Student: An arginine on a helix of the target, antibiotic biosynthesis monooxygenase from Rhodobacterales, stands out for the cluster of binder side chains around it. The binder is a 68-residue minibinder.

The target sequence is: MQLLIRFDTNDRAAFREAYDAAREDRDQAGLTQLQLWEEAETPDRVWALYGVSDEDRARGWLTRTAALAPHVRDHETHFLATATAP

The starting binder is: SLATLREIIRRLQELESEDAQYLADHIQNMIAEDPALAEAQIGYYRNSFEIAVEQERLREEAEAASGN

Folding the sequences together gives this model.
């Protein structure tokens, strides 16, 4: 299972500082960061992709990401399964 | 609006999840510290609330399955 998140930030630098500071919390939630992207045309928009080892703990982390809230206007989340080959 | 924020807080407080309670407390603090910012973040809080509702639904399903 993978988790794709879009963060629409107020201040990308401030967001990134809070995001980096939350690494241990993400680790305890069973989230392994696979990618971190900044949109080329929307610099305040950040995408993250994670491997998910525990869906319940991942949802708990998403619910309590209040530490990121001052720096985030909105987020979009998608829990994804690997599609099987045709 | 502030009324929307208070409704989100009330619904979060009805959930059993500790993470939902944490978010409810956070929103209450934001209203006290910076109500304009809190209102600007209603979308973020609503999406987080929906995640908490789904978490509780999944926990209830797992509990029902194990309670048989």
């Amino acid at each position: 299972m993978q988790l794709l998140i879009r963060f629409d930030t107020n201040d990308r630098a401030a967001f990134r500082e809070a995001y980096d500071a939350a690494r241990e919390d993400r680790d305890q939630a069973g989230l392994t960061q696979l990618q971190l992207w900044e949109e080329a045309e929307t610099p305040d928009r950040v995408w993250a992709l994670y491997g998910v080892s525990d869906e319940d703990r991942a949802r708990g982390w998403l619910t309590r990401t209040a530490a990121l809230a001052p720096h985030v206007r909105d987020h979009e989340t998608h829990f994804l399964a690997t599609a099987t080959a045709p | 609006s502030l009324a929307t924020l208070r409704e989100i807080i009330r619904r979060l407080q009805e959930l059993e999840s500790e993470d939902a309670q944490y978010l409810a407390d956070h929103i209450q603090n934001m209203i006290a510290e910076d109500p304009a910012l809190a209102e600007a973040q209603i979308g973020y809080y609503r999406n987080s609330f929906e995640i908490a509702v789904e978490q509780e639904r999944l926990r209830e399903e797992a509990e029902a399955a194990s309670g048989n």

How do they meet?

Tutor: That arginine is target R59, met by I51, E54, Q55 and L58 on binder helix 3. Binder helix 2 lies against target T63, R64 and A66. All structures and binding changes here are computed, not measured, and reflect how a predictive model rates each variant's interface.

Student: The first step mutates the binder's own R59, on helix 3. What does R59Y do?

Tutor: It is predicted to be very harmful. Binder R59 forms a salt bridge with target D56, and with tyrosine the binder cannot be placed reliably. A neutral ring probably cannot replace that charge pairing. The start remains the working design.

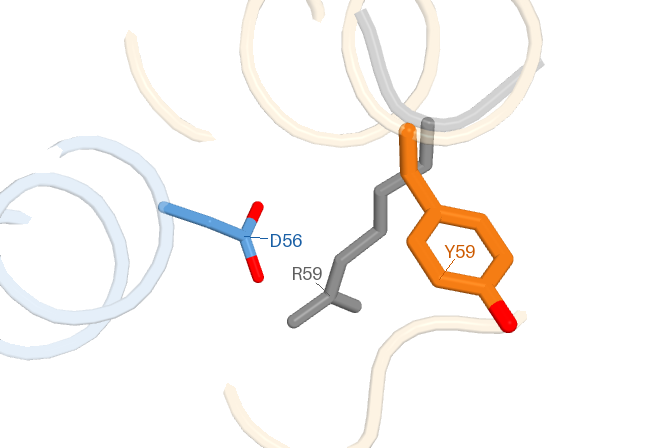
Binder R59Y beside target D56, with the old side chain gray, the new one orange and target residues blue. Only one of the repeated predictions is pictured each time, with dashes for its possible hydrogen bonds; only those that persist from model to model count as bonds in the text.

Student: What about I51V with E54L?

Tutor: Together they are predicted to destabilize the complex severely. Binder I51 rests against target R59, L62 and T77, and E54 against target R59. Valine shortens a hydrophobic contact, while leucine removes a negative charge near the arginine. Either could matter, and no dependable structure emerges to separate them.

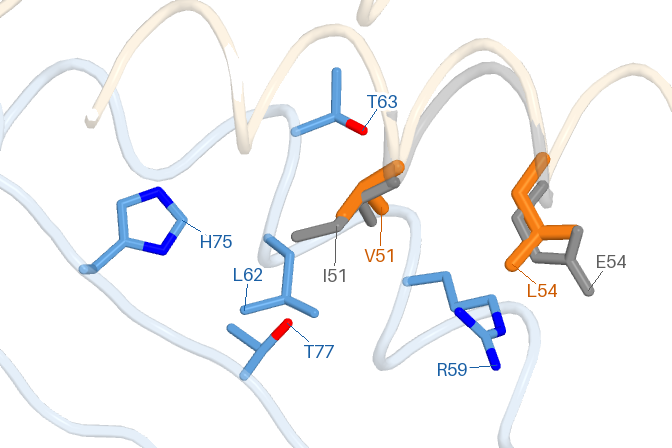
Binder I51V and E54L near target R59, L62 and T77.

Student: And Q55W, on the same helix?

Tutor: That is predicted to be damaging. Binder Q55 hydrogen-bonds to the backbone of target D56 and leans on target R59. The variant's placement is uncertain, but a bulky indole plausibly cannot reproduce the slender amide's bond.

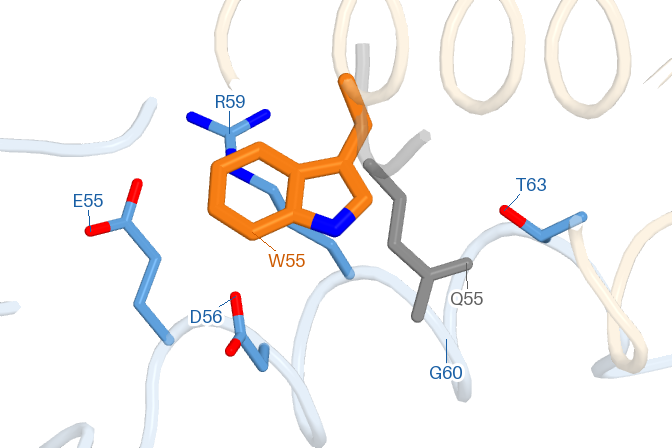
Binder Q55W near target D56 and R59.

Student: How does I51Y fare?

Tutor: It is predicted to be harmful, with no clear binding arrangement. The patch formed by target R59, L62 and T77 may suit isoleucine's compact, branched shape better than a long aromatic side chain with a polar tip.

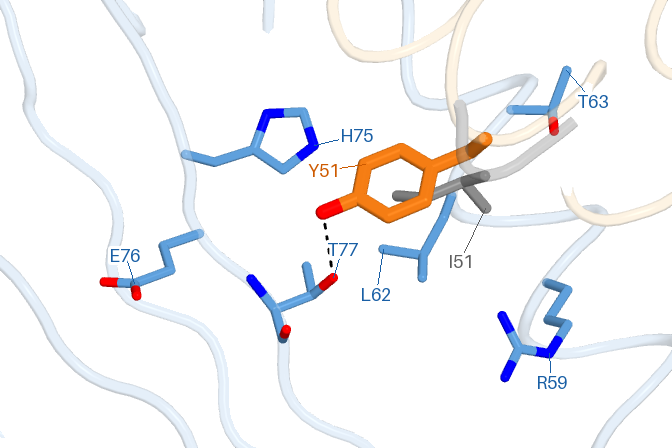
Binder I51Y among target R59, L62, H75 and T77.

Student: What happens with E54D and R59V?

Tutor: The pair is predicted to be highly damaging, leaving the binder's position unresolved. Aspartate keeps its charge but has less reach toward target R59, and valine cannot form a salt bridge with target D56. Losing that bridge would fit the R59Y result, though this step does not isolate it.

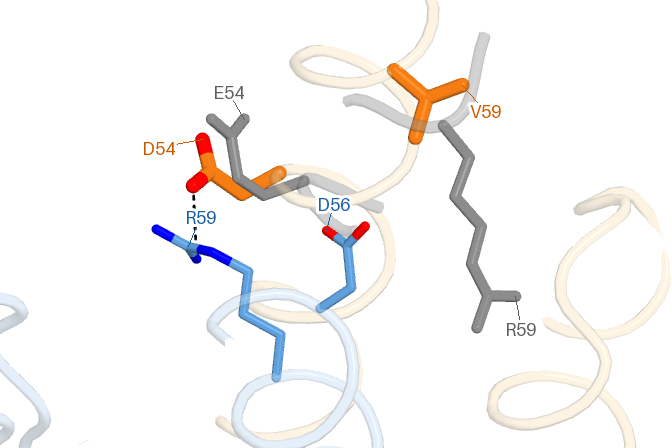
Binder R59V and E54D beside target D56 and R59.

Student: What of D19L on helix 2, with L58A on helix 3?

Tutor: They are predicted to destabilize the complex greatly. Binder D19 touches target G60 and T63 and forms a salt bridge with R64, while binder L58 covers part of target R59. No trustworthy new contacts emerge, so the lost charge, the lost packing or both could be responsible.

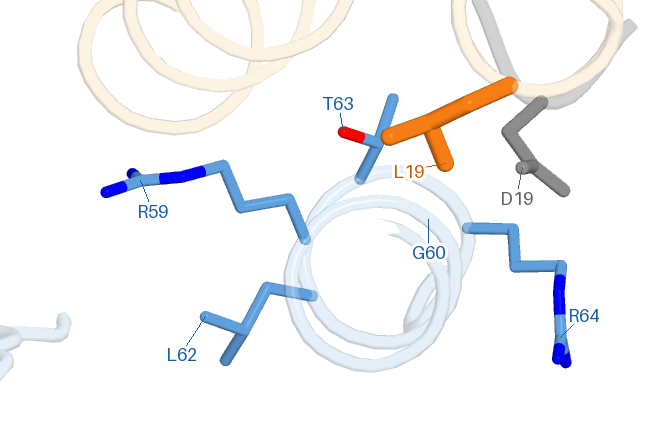
Binder D19L, overlaid on the earlier design's pose, near target G60, T63 and R64.

Student: Next comes N47W with S48P, both within helix 3.

Tutor: This is predicted to be very harmful. Binder N47 hydrogen-bonds to the backbone of target H75, whereas S48 only grazes target L62, T63 and H75. The variant has no convincing fit. Tryptophan may forfeit the bond, and proline, lacking a backbone amide hydrogen, may distort the helix.

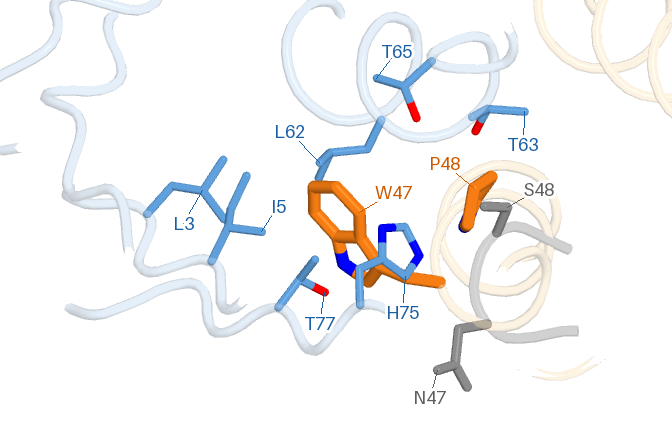
Binder N47W and S48P, overlaid on the earlier design's pose, near target L62, T63 and H75.

Student: Suppose H26Q, on helix 2, accompanies R59Y?

Tutor: The combination is predicted to be severely damaging. Binder H26 originally lies against target A66, and where glutamine would sit is unclear. R59Y alone, which removes the bridge to target D56, already carries a large penalty, so we learn little about H26Q.

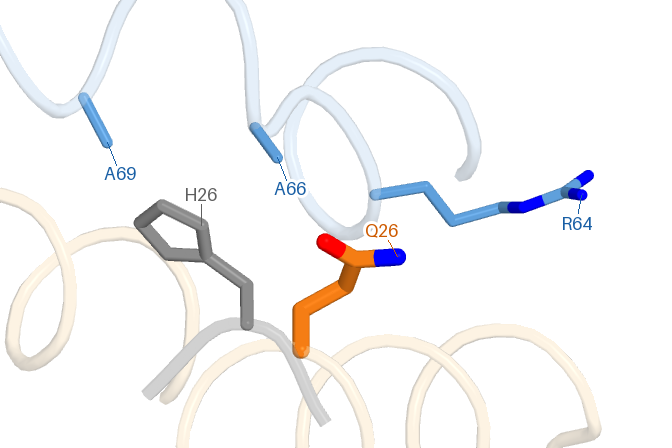
Binder H26Q near target R64, A66 and A69.

Student: And D19Y with H26M?

Tutor: These are predicted to destabilize the complex sharply, and no reliable geometry results. Tyrosine removes the charge facing target R64, while methionine replaces the ring against target A66. Both variants lacking binder D19 fare badly, which suggests its salt bridge matters, but each carries another mutation.

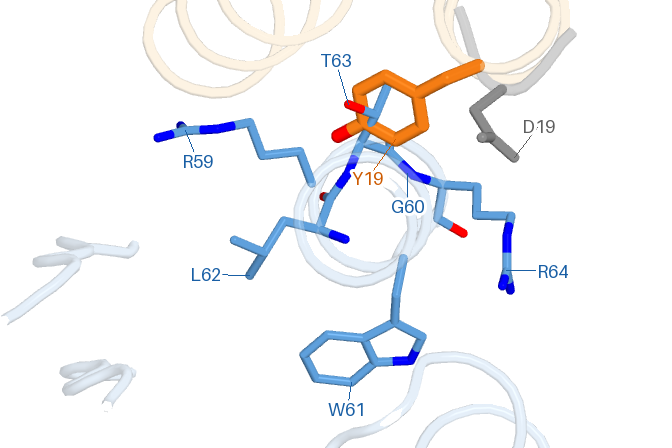
Binder D19Y, overlaid on the earlier design's pose, near target G60, T63 and R64.

Student: What does L58R do by itself?

Tutor: It is predicted to be harmful, so the working design is still the start. Leucine offers target R59 a neutral surface to rest on. Another arginine there may repel it, although the variant's structure is too uncertain to show this.

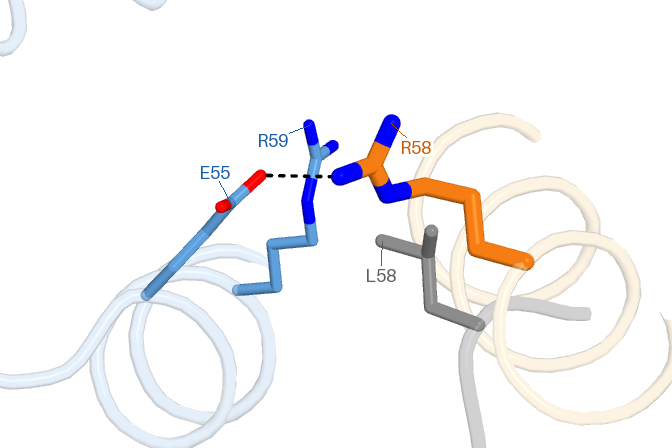
Binder L58R near target E55 and R59.

Student: How about L23E, on helix 2?

Tutor: It is predicted to stabilize the complex greatly, and it enters the working design. Leucine touches only target T63. Glutamate keeps that contact and reaches target T65, hydrogen-bonding to both its backbone and its side chain. Binder Y44 gives up its own bonds to T65 and meets target L68, while binder Y45 settles against T65. Binder Q41 loses a bond to the backbone of target V72 but gains packing against A69. A carboxylate accepts hydrogen bonds well, so it probably satisfies this loop better.

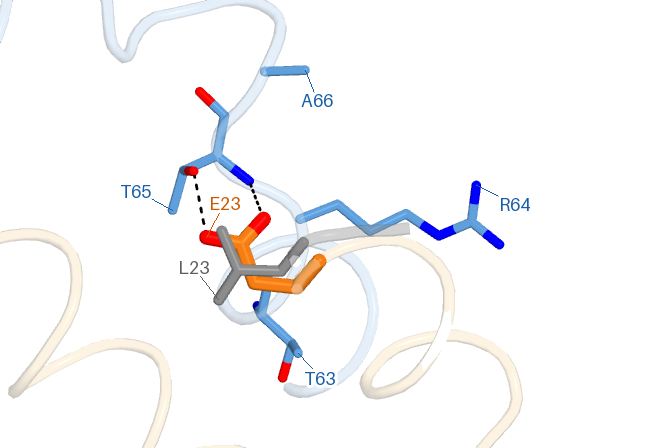
Binder L23E beside target T63, R64, T65 and A66.

Student: From there, what do S17T and Q55L do?

Tutor: They are predicted to be very damaging, with no settled placement. Binder S17 sits in a loop without lasting target contact, whereas leucine at 55 cannot make glutamine's hydrogen bond to the backbone of target D56. Given Q55W, Q55L is the likelier cause, though that remains an inference.

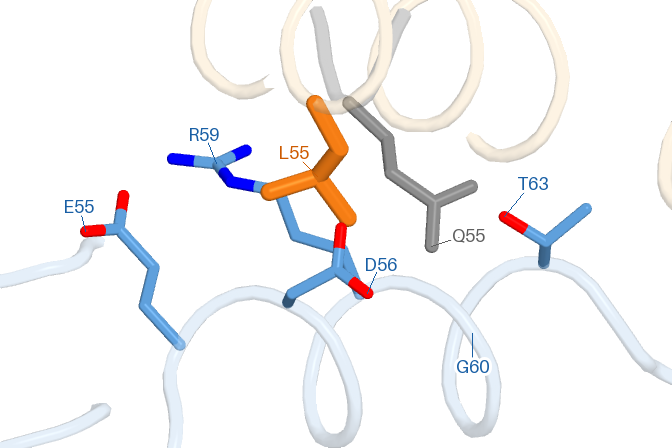
Binder Q55L, overlaid on the earlier design's pose, near target D56 and R59.

Student: What about N47R?

Tutor: It is predicted to be advantageous and is carried forward. In the working design, N47 hydrogen-bonds to target D74 and the backbone of H75. Arginine trades those bonds for a salt bridge with D74 and still lies against H75, which gains a hydrogen bond from binder S48. A long, positive side chain seems to suit this acidic neighbor.

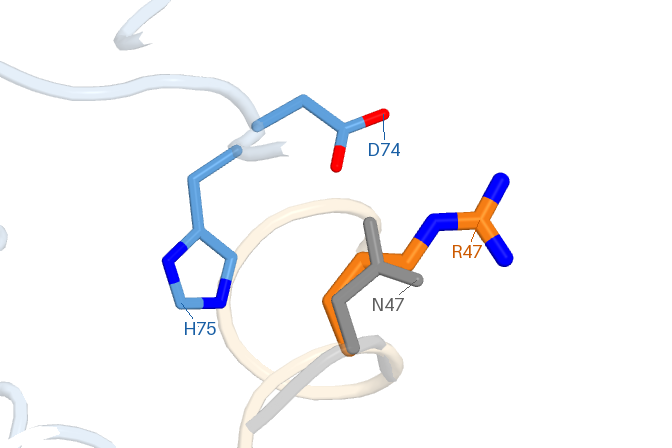
Binder N47R beside target D74 and H75.

Student: And H26S together with A40Q, on helix 3?

Tutor: The pair is predicted to be helpful, and both join the working design. Serine only brushes target A66, where histidine rests firmly, while glutamine lies against target R73, which alanine scarcely reaches. Binder M30 now meets target A69 and P70, and binder Q41 exchanges its packing against A69 for a hydrogen bond to target N10. The loop may fit more snugly, but neither mutation can be credited alone.

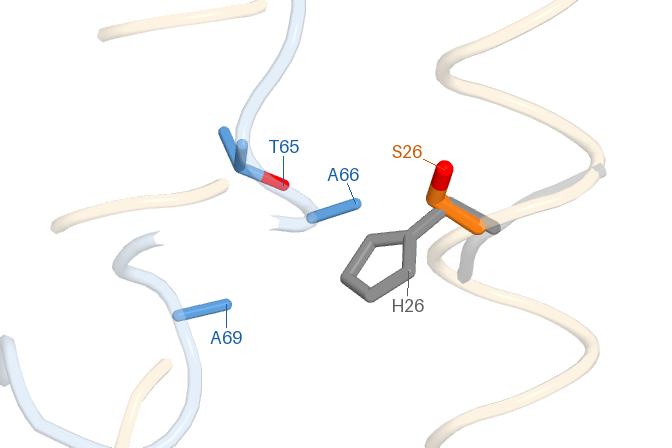
Binder H26S near target T65, A66 and A69.

Student: What follows from S48Y with E54L?

Tutor: They are predicted to destabilize the complex badly, leaving no credible arrangement. Binder S48 by now touches target T63 and hydrogen-bonds to H75 and the backbone of L62, so tyrosine probably crowds a tight space. Binder E54 hardly reaches target R59 here, yet both variants containing E54L fare very poorly, so it may contribute.

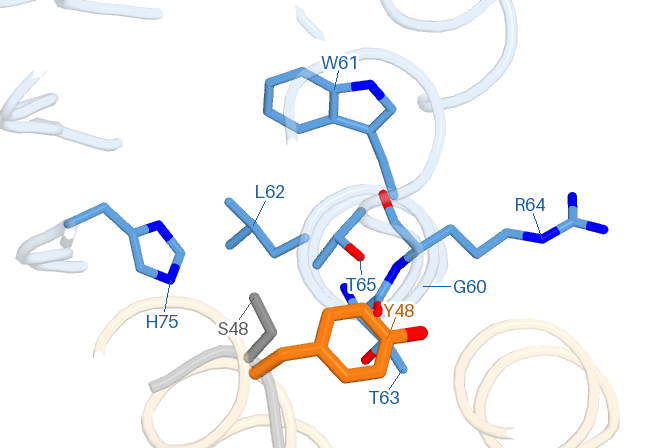
Binder S48Y, overlaid on the earlier design's pose, near target L62, T63 and H75.

Student: How does L37M, on helix 3, fare?

Tutor: It is predicted to be tolerated, with essentially no change, and is not kept. Methionine rests on target P70, which leucine only skims. Binder Q41 gains a bond to the backbone of target R73, while binder Q55 loses one to the side chain of target D56. These shifts may cancel.

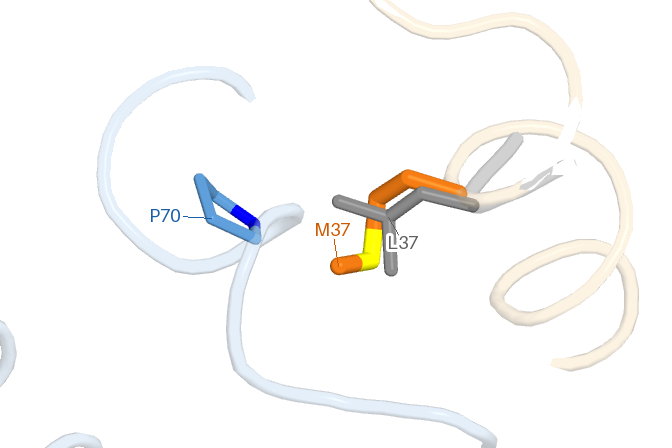
Binder L37M beside target P70.

Student: Which design comes out best overall?

Tutor: The one carrying L23E, H26S, A40Q and N47R, whose interface is confidently modelled and predicted to be far better than the start's.

Its sequence is: SLATLREIIRRLQELESEDAQYEADSIQNMIAEDPALAEQQIGYYRRSFEIAVEQERLREEAEAASGN

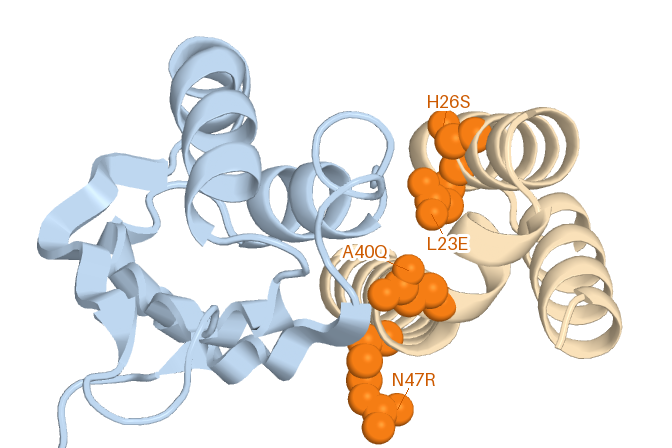
The whole final complex, with the target pale blue, the binder pale orange and side chains that differ from the start as orange spheres.

Student: So what does this target want from a binder?

Tutor: The predictions most clearly favor glutamate at binder position 23, hydrogen-bonding to target T65. They also favor arginine at 47 against target H75, although its salt bridge to D74 is absent from the final model. Serine at 26 and glutamine at 40 are favored as a pair. Binder M30, Q41, Y44 and Y45 line the target loop, but no mutation tests them.

Along the target helix, the predictions favor keeping binder R59 opposite target D56, an amide at 55 for the target backbone, and aliphatic side chains at 51 and 58 around target R59. Paired mutations suggest, less firmly, an acid at 19 facing target R64 and a small hydrogen-bonding residue at 48. They disfavor the aromatics tried at binder positions 51, 55 and 59, positive charge at 58, and probably proline or bulk at 48.